# Mutating a minibinder against a TetR family regulator

The target is a TetR family transcriptional regulator from Actinomycetes.

Target sequence: MEDATHTDAQRPRPRTGRPPLSEQSKAATRLRIAHEAVRLFTAQGVAKTSSAEIARAADISPRTLWRYFSAKEECVSPLLSAGVEALVTALRDRTPGQVFSEALRSLSVERSGNSWAIVQLVRLTRTEPGVRSVWVRTHLDAEPLIAEVIALRIGASPEDLRPRVQAAVLNVALRAAVEDFAWHPRDDGRSLDDTVREALAIAAEGLSD

Starting minibinder, 74 residues: MSRYDGLSEDEAIDAMLLDDFDNPRLRRIIRRMYDEFKAAGGGSIDDFYEALFESDFHQAYRRAPSVEDFLASL

Here is the predicted structure of the unmutated complex.
């Protein structure tokens, strides 16, 4: 698969296990840019936010922003990528003897430390088509990664129908939960993790009535 | 510290394009865009990159499967 960046300076680099310190610094910078982009978009909308404002808020040059992102809406993608990585890590990590259904019940999206920003980002998807595109694409891209983790846990190939269907179901339930929480705020003390657990419980019931 | 500190603006943009792009044709195209930007009363290199980021050129470049495909489409 080709790297999403096409500038000569941004050609794909080989993966060599744990990232070098320079890669960790770039990841931290990209995440900071994403937080600032969400804050600015929430405060004034995408149309009223310039790429220069995002760069200034993140303490980087416009050239650096240009090298990292193809559009200002794409600046939010590191938050979503971090969320996907946290999810995959949580699903991969397990207590010895823990079955997969127990891992799902203990899943917490709030533990990533980015949940407020992700909720604000998802609120933007109702009114900002460019942000919605990033959100939807992230879910499409995440599904094969989730399938890989499920396949490892059940001793199957990620190409098998079972882990692919299970990944799709998990993905849709998580998306529905986050969207419901963000789009339909309630003053009843329900947390994002509570909403995720509810969606996963509904998904576990299947389509039977 | 920026590796471009102490360079004239012309030297800095040339160094930045050399650092950012392996393809010489692409560098020449972007250099011409910069020269036109300056001739039209444009500001700093930062102002140029901001204008470039907002341009259809940037979007097309980013969407293309490769630098070669992008150049062929021009």
């Amino acid at each position: 698969m080709e790297d999403a960046t096409h500038t000569d300076a941004q050609r794909p680099r080989p993966r060599t296990g744990r990232p070098p310190l320079s890669e960790q610094s770039k990841a931290a910078t990209r995440l900071r840019i994403a937080h600032e982009a969400v804050r600015l978009f929430t405060a004034q909308g995408v149309a009223k936010t310039s790429s220069a404002e995002i760069a200034r808020a993140a303490d980087i040059s416009p050239r650096t922003l240009w090298r990292y992102f193809s559009a200002k809406e794409e600046c939010v993608s590191p938050l979503l990528s971090a969320g996907v990585e946290a999810l995959v890590t949580a699903l991969r990590d397990r207590t010895p003897g823990q079955v997969f259904s127990e891992a799902l019940r203990s899943l917490s999206v709030e533990r990533s430390g980015n949940s407020w920003a992700i909720v604000q980002l998802v609120r933007l998807t109702r009114t900002e088509p460019g942000v919605r595109s990033v959100w939807v694409r992230t879910h499409l891209d995440a599904e094969p990664l989730i399938a890989e983790v499920i396949a490892l846990r059940i001793g199957a190939s990620p190409e098998d129908l079972r882990p692919r269907v299970q990944a799709a179901v998990l993905n849709v339930a998580l998306r529905a939960a986050v969207e419901d929480f963000a789009w339909h705020p309630r003053d009843d003390g329900r947390s994002l993790d509570d909403t995720v657990r509810e969606a996963l419980a509904i998904a576990a019931e299947g389509l039977s009535d | 510290m920026s590796r471009y500190d102490g360079l004239s603006e012309d030297e800095a943009i040339d160094a930045m394009l050399l650092d950012d792009f392996d393809n010489p044709r692409l560098r020449r195209i972007i250099r011409r865009m910069y020269d036109e930007f300056k001739a039209a009363g444009g500001g700093s290199i930062d102002d140029f990159y901001e204008a470039l980021f907002e341009s259809d050129f940037h979007q097309a470049y980013r969407r293309a499967p490769s630098v070669e495909d992008f150049l062929a489409s021009l």

All structures and effects on binding described here are a model's predictions, and none has been measured.

## Step 1: Ile30Gly

Ile30 sits in the binder's second helix and has no lasting contact with the target. Once Ile30Gly is made, the binder is predicted to grip the target more tightly than the starting design does.

Gly30 does not touch the target either, but the pose shifts. The binder's Asp20 comes to rest against the target's Trp66, while the binder's Tyr61 leaves that ring. Any benefit is presumably indirect, perhaps from the helices settling differently, and the contacts do not establish a cause. Ile30Gly is carried forward.

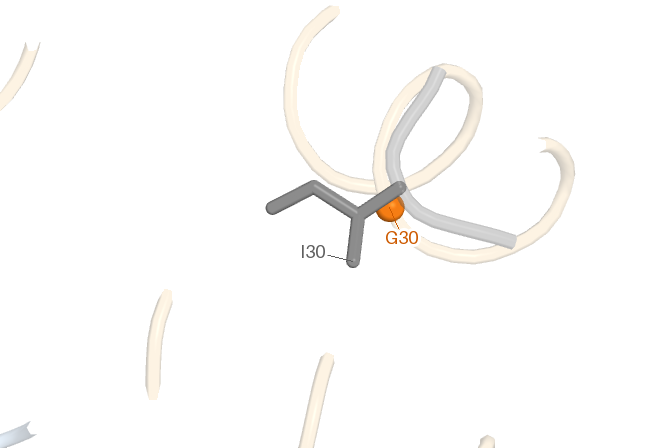
Ile30Gly, with no target residue near enough to draw; close-ups show the old side chain in gray, the new one in orange and target residues in blue. Dashes in these pictures mark polar contacts in a single prediction; a bond that most other predictions lack is treated as absent in the text.

## Step 2: Arg62Trp

Arg62, in the binder's fourth helix, hydrogen-bonds to the backbone of the target's Trp66 and Arg67 and leans on its Ser70. Arg62Trp leaves predicted binding essentially unchanged from the best design so far.

In a shifted pose, the new ring lies against the target's Tyr68, Phe69 and Ser70, and the binder's Phe53 loses touch with Ser70. The aromatic packing may roughly repay the lost hydrogen bonds. Arg62 stays.

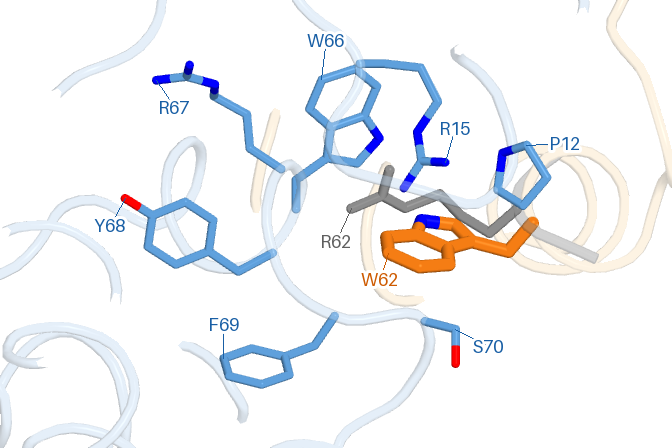
Arg62Trp beside the target's Trp66, Arg67, Tyr68, Phe69 and Ser70.

## Step 3: Phe53Lys

Phe53, in the binder's third helix, nestles among the target's Ser51, Leu65, Trp66, Phe69, Ser70, Ala71 and Lys72. The predicted outcome of Phe53Lys is a large loss of binding.

The model cannot place this variant with confidence, so its contacts are unknown. Lysine probably fails because it brings a flexible, charged chain into a largely nonpolar pocket, near the target's own Lys72, and cannot fill it as a flat ring does. Phe53 stays.

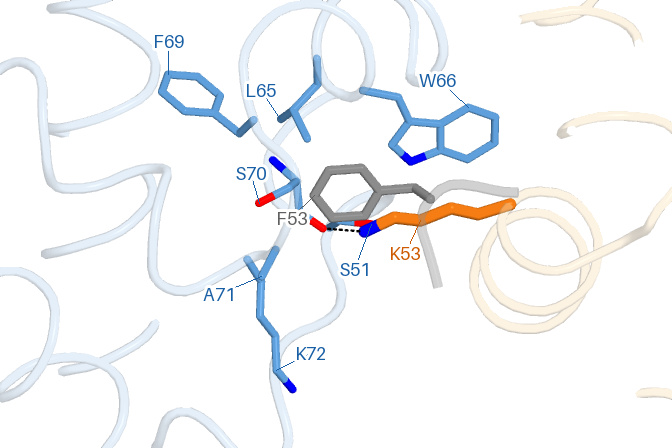
Phe53Lys with the target's Ser51, Leu65, Trp66 and Phe69 through Lys72.

## Step 4: Asp46Trp

Asp46, also in the binder's third helix, rests against the target's Pro62. Should Asp46Trp be made, recognition of the target is expected to deteriorate sharply.

No reliable bound arrangement emerges. Tryptophan can stack well on proline, but there may be too little room for it here. Losing the negative charge could also matter, since the target's next residue is Arg63, although Asp46 forms no salt bridge with it. The mutation is dropped.

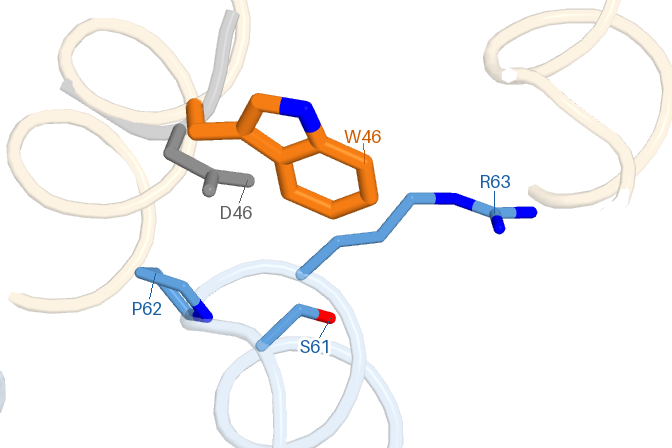
Asp46Trp near the target's Ser61, Pro62 and Arg63.

## Step 5: His58Phe

His58, in the binder's fourth helix, touches the target's Trp66 and Ser70 and hydrogen-bonds to Trp66 and to the backbone of Phe69. For His58Phe, the predicted binding verdict is strongly unfavorable.

The pose shifts, and Phe58 still touches Trp66 and Ser70, but its ring has no polar atoms with which to hydrogen-bond. This suggests that the position earns its place through polar contacts, which packing alone cannot replace. The mutation is not kept.

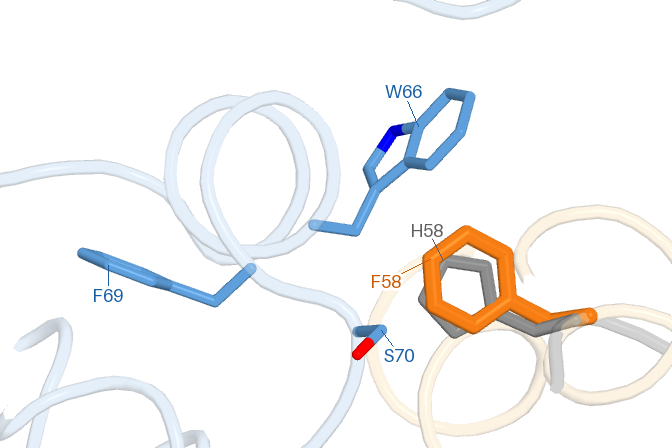
His58Phe beside the target's Trp66, Phe69 and Ser70.

## Step 6: Phe53Leu

The binder's Phe53 occupies the pocket lined by the target's Leu65, Trp66, Phe69 and their neighbors. For Phe53Leu, the computed call is binding greatly weakened relative to the best design so far.

As with lysine, the model finds no trustworthy placement. Leucine is nonpolar, so hydrophobicity alone seems insufficient. Both replacements lack the broad aromatic face that probably lets phenylalanine reach all around this pocket. Phe53 is retained.

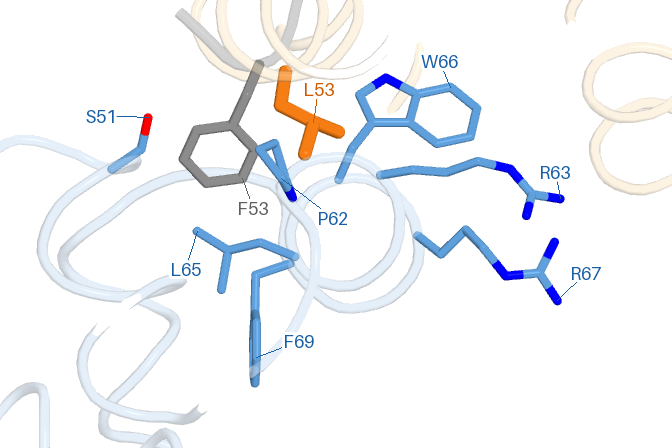
Phe53Leu with nearby target residues, including Ser51, Leu65, Trp66 and Phe69.

## Step 7: Leu52Met

Leu52, in the binder's third helix, lies against the target's Trp66. Once Leu52Met is made, the binder is predicted to hold the target about as tightly as the best design so far does.

Met52 keeps the Trp66 contact, while the pose shifts and the binder's Phe53 slips away from the target's Ser70. Methionine is nonpolar, flexible and close to leucine in volume, so it plausibly does the same job. With nothing gained, Leu52 stays.

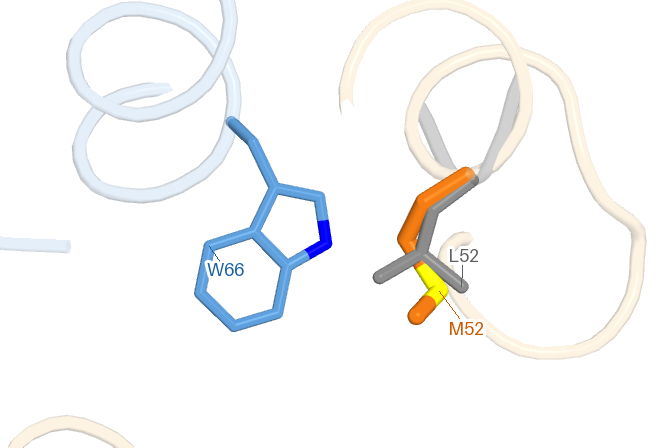
Leu52Met next to the target's Trp66.

## Step 8: Asp20Gly

Asp20, in the binder's first helix, forms salt bridges with the target's Arg63 and Arg67 and touches its Trp66. Asp20Gly severely weakens predicted binding.

The variant yields no dependable model of the complex. Glycine has no side chain, so the likeliest cause is that both arginines lose their negatively charged partner. Its flexibility may also loosen the helix. Asp20 stays.

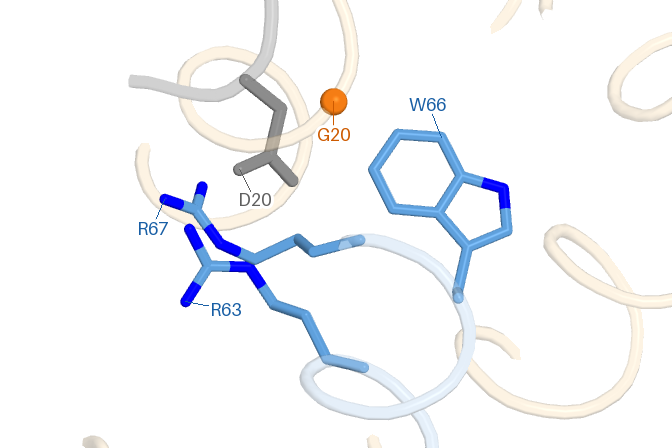
Asp20Gly with the target's Arg63, Trp66 and Arg67.

## Step 9: Asp20Tyr

This mutation puts an aromatic ring in place of the binder carboxylate that pairs with the target's Arg63 and Arg67 beside Trp66. The expected outcome of Asp20Tyr is a large loss of binding.

Again the binding mode is left unresolved. Tyrosine could in principle stack against arginine or tryptophan, but it is bulky and neutral. Since both a tiny and a large uncharged residue fare badly, the missing charge is the simplest shared explanation. The mutation is discarded.

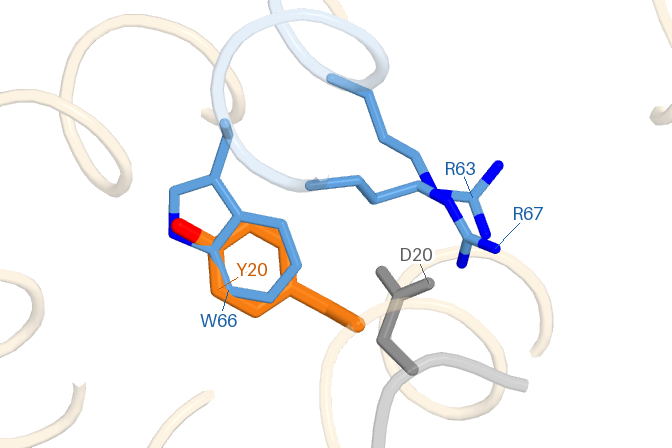
Asp20Tyr with the target's Arg63, Trp66 and Arg67.

## Step 10: Met16Trp

Met16, in the binder's first helix, lies along the target's Arg63. Should Met16Trp be made, recognition of the target is predicted to deteriorate greatly.

Trp16 touches both Arg63 and Trp66 of the target, and the pose shifts. The binder's Tyr61 regains Trp66 and its His58 hydrogen-bonds to that residue's backbone. However, the binder's Asp20 and Tyr49 both lose Trp66, and its Phe53 loses the target's Ser70. The large ring appears to win its extra contact by displacing better-fitting ones. Met16 stays.

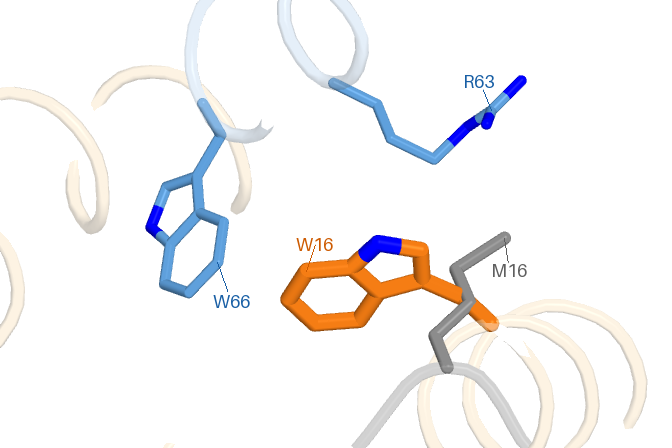
Met16Trp beside the target's Arg63 and Trp66.

## Step 11: Asp46Lys

This mutation reverses the charge of the binder's Asp46, which sits against the target's Pro62. For Asp46Lys, the computed binding verdict is very unfavorable.

The model gives no convincing pose. A positive charge near the target's Arg63 could be repelled, but neutral tryptophan also fares badly here. Both replacements are longer than aspartate and both remove its negative charge, so size and charge cannot be told apart as causes. Asp46 is retained.

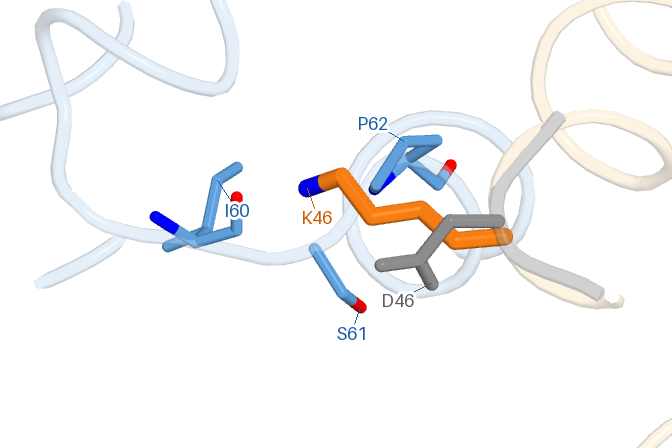
Asp46Lys near the target's Ile60, Ser61 and Pro62.

## Step 12: Leu52Tyr

The binder's Leu52 is one of several side chains gathered around the target's Trp66. For Leu52Tyr, the predicted call is binding much weaker than that of the best design so far.

The variant cannot be positioned reliably on the target. Given that methionine is tolerated, the space probably suits a medium-sized, pliable, nonpolar chain. A rigid ring tipped with a hydroxyl may crowd Trp66 or disturb the binder's own packing. Leu52 stays.

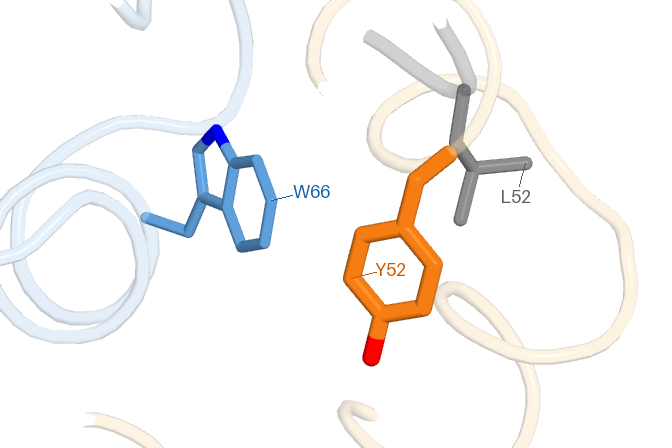
Leu52Tyr next to the target's Trp66.

## Step 13: Glu50Ala

Glu50, in the binder's third helix, touches the target's Ala52. Once Glu50Ala is made, the binder is expected to grip the target more tightly than the best design so far does.

Ala50 gives up the Ala52 contact, but it meets the target's Pro62 and hydrogen-bonds through its backbone to the target's Ser51. The binder's Glu54 also settles against Ser51. Trimming a long, charged side chain that has no salt-bridge partner on the target likely lets the helix fit more snugly, and alanine favors helices. Glu50Ala joins Ile30Gly.

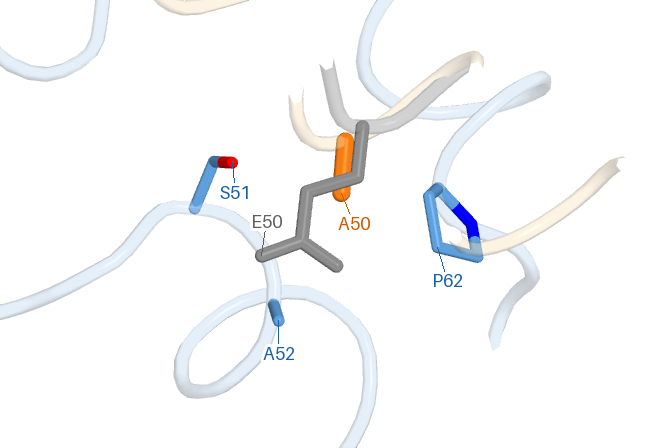
Glu50Ala with the target's Ser51, Ala52 and Pro62.

## Step 14: Pro24Asp

Pro24, in the binder's second helix, makes no persistent contact with the target. Pro24Asp leaves modelled binding about where it is in the best design so far.

Asp24 also stays clear of the target. Both residues are common near the start of a helix, so the swap probably disturbs neither the fold nor the interface. Pro24 stays.

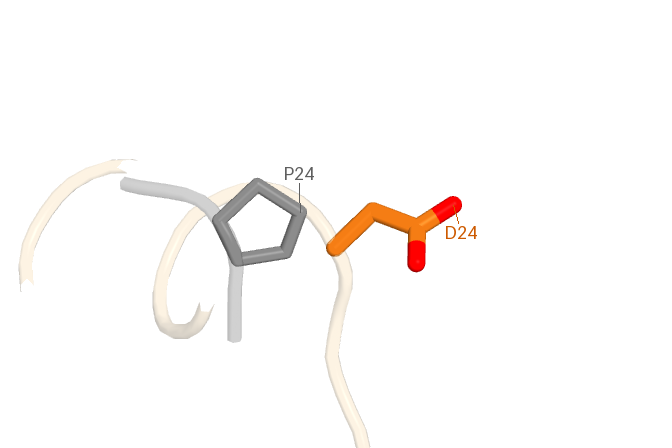
Pro24Asp, with no target residue close enough to be drawn.

## Step 15: His58Asn

In the best design so far, the binder's His58 rests on the target's Trp66 and Ser70 and hydrogen-bonds to Trp66 and to the backbone of Phe69 and Ser70. The predicted outcome of His58Asn is a gain in binding.

Asn58 keeps the hydrogen bonds to Trp66 and the Ser70 backbone while shedding the Phe69 bond and the ring's packing. The binder's Arg62 now also lies against Trp66. Phenylalanine preserves the packing and fares far worse, so hydrogen bonding appears to be what matters, and the smaller amide may leave room for Arg62. His58Asn is kept.

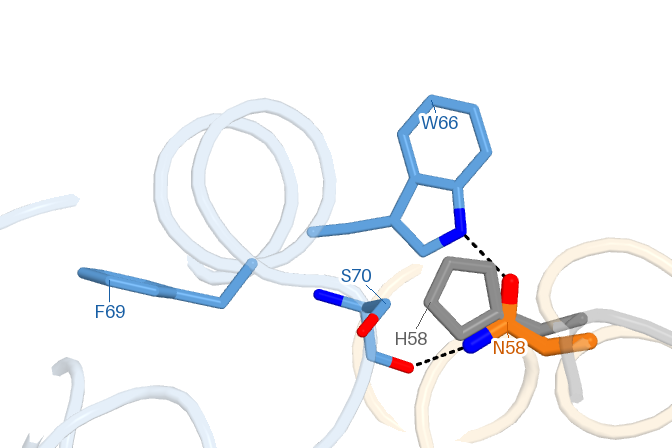
His58Asn beside the target's Trp66, Phe69 and Ser70.

## The best design and what this target wants

The best design overall is Ile30Gly + Glu50Ala + His58Asn. Its interface is modelled with confidence, and it is predicted to bind far better than the starting design.

Final sequence: MSRYDGLSEDEAIDAMLLDDFDNPRLRRIGRRMYDEFKAAGGGSIDDFYAALFESDFNQAYRRAPSVEDFLASL

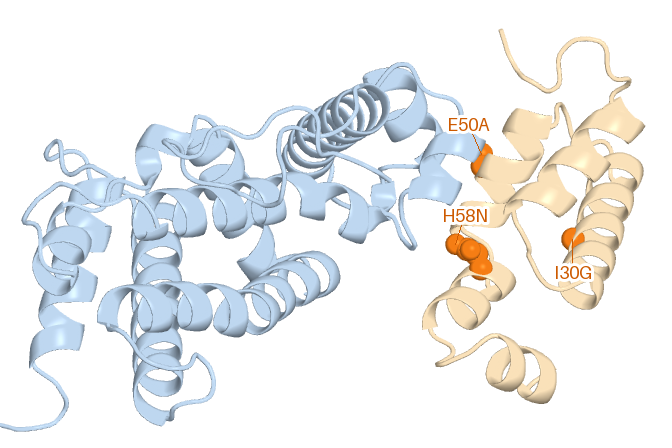
The whole final complex, with the target in pale blue, the binder in pale orange and the side chains that differ from the start as orange spheres.

The predictions favor a binder built around the target's Trp66 and its neighbors. Binder position 53 wants phenylalanine in the pocket formed with the target's Leu65 and Phe69, and position 20 wants an acidic side chain to pair with the target's Arg63 and Arg67. Position 58 does best with a compact hydrogen-bonding residue facing Trp66 and the Ser70 backbone. Near the target's Ser51 and Pro62, short side chains are favored: aspartate at binder position 46 and alanine at 50.

Medium-sized nonpolar chains suit binder positions 16 and 52, while position 62 accepts arginine or tryptophan. The binder's Tyr4, Phe21, Tyr49 and Glu54 also contact the target but are untested. Away from the interface, glycine at 30 helps for reasons that remain unclear.

The predictions argue against bulky rings at binder positions 16, 46 and 52, lysine at 46, a nonaromatic residue at 53, a purely nonpolar ring at 58, and loss of the charge at 20.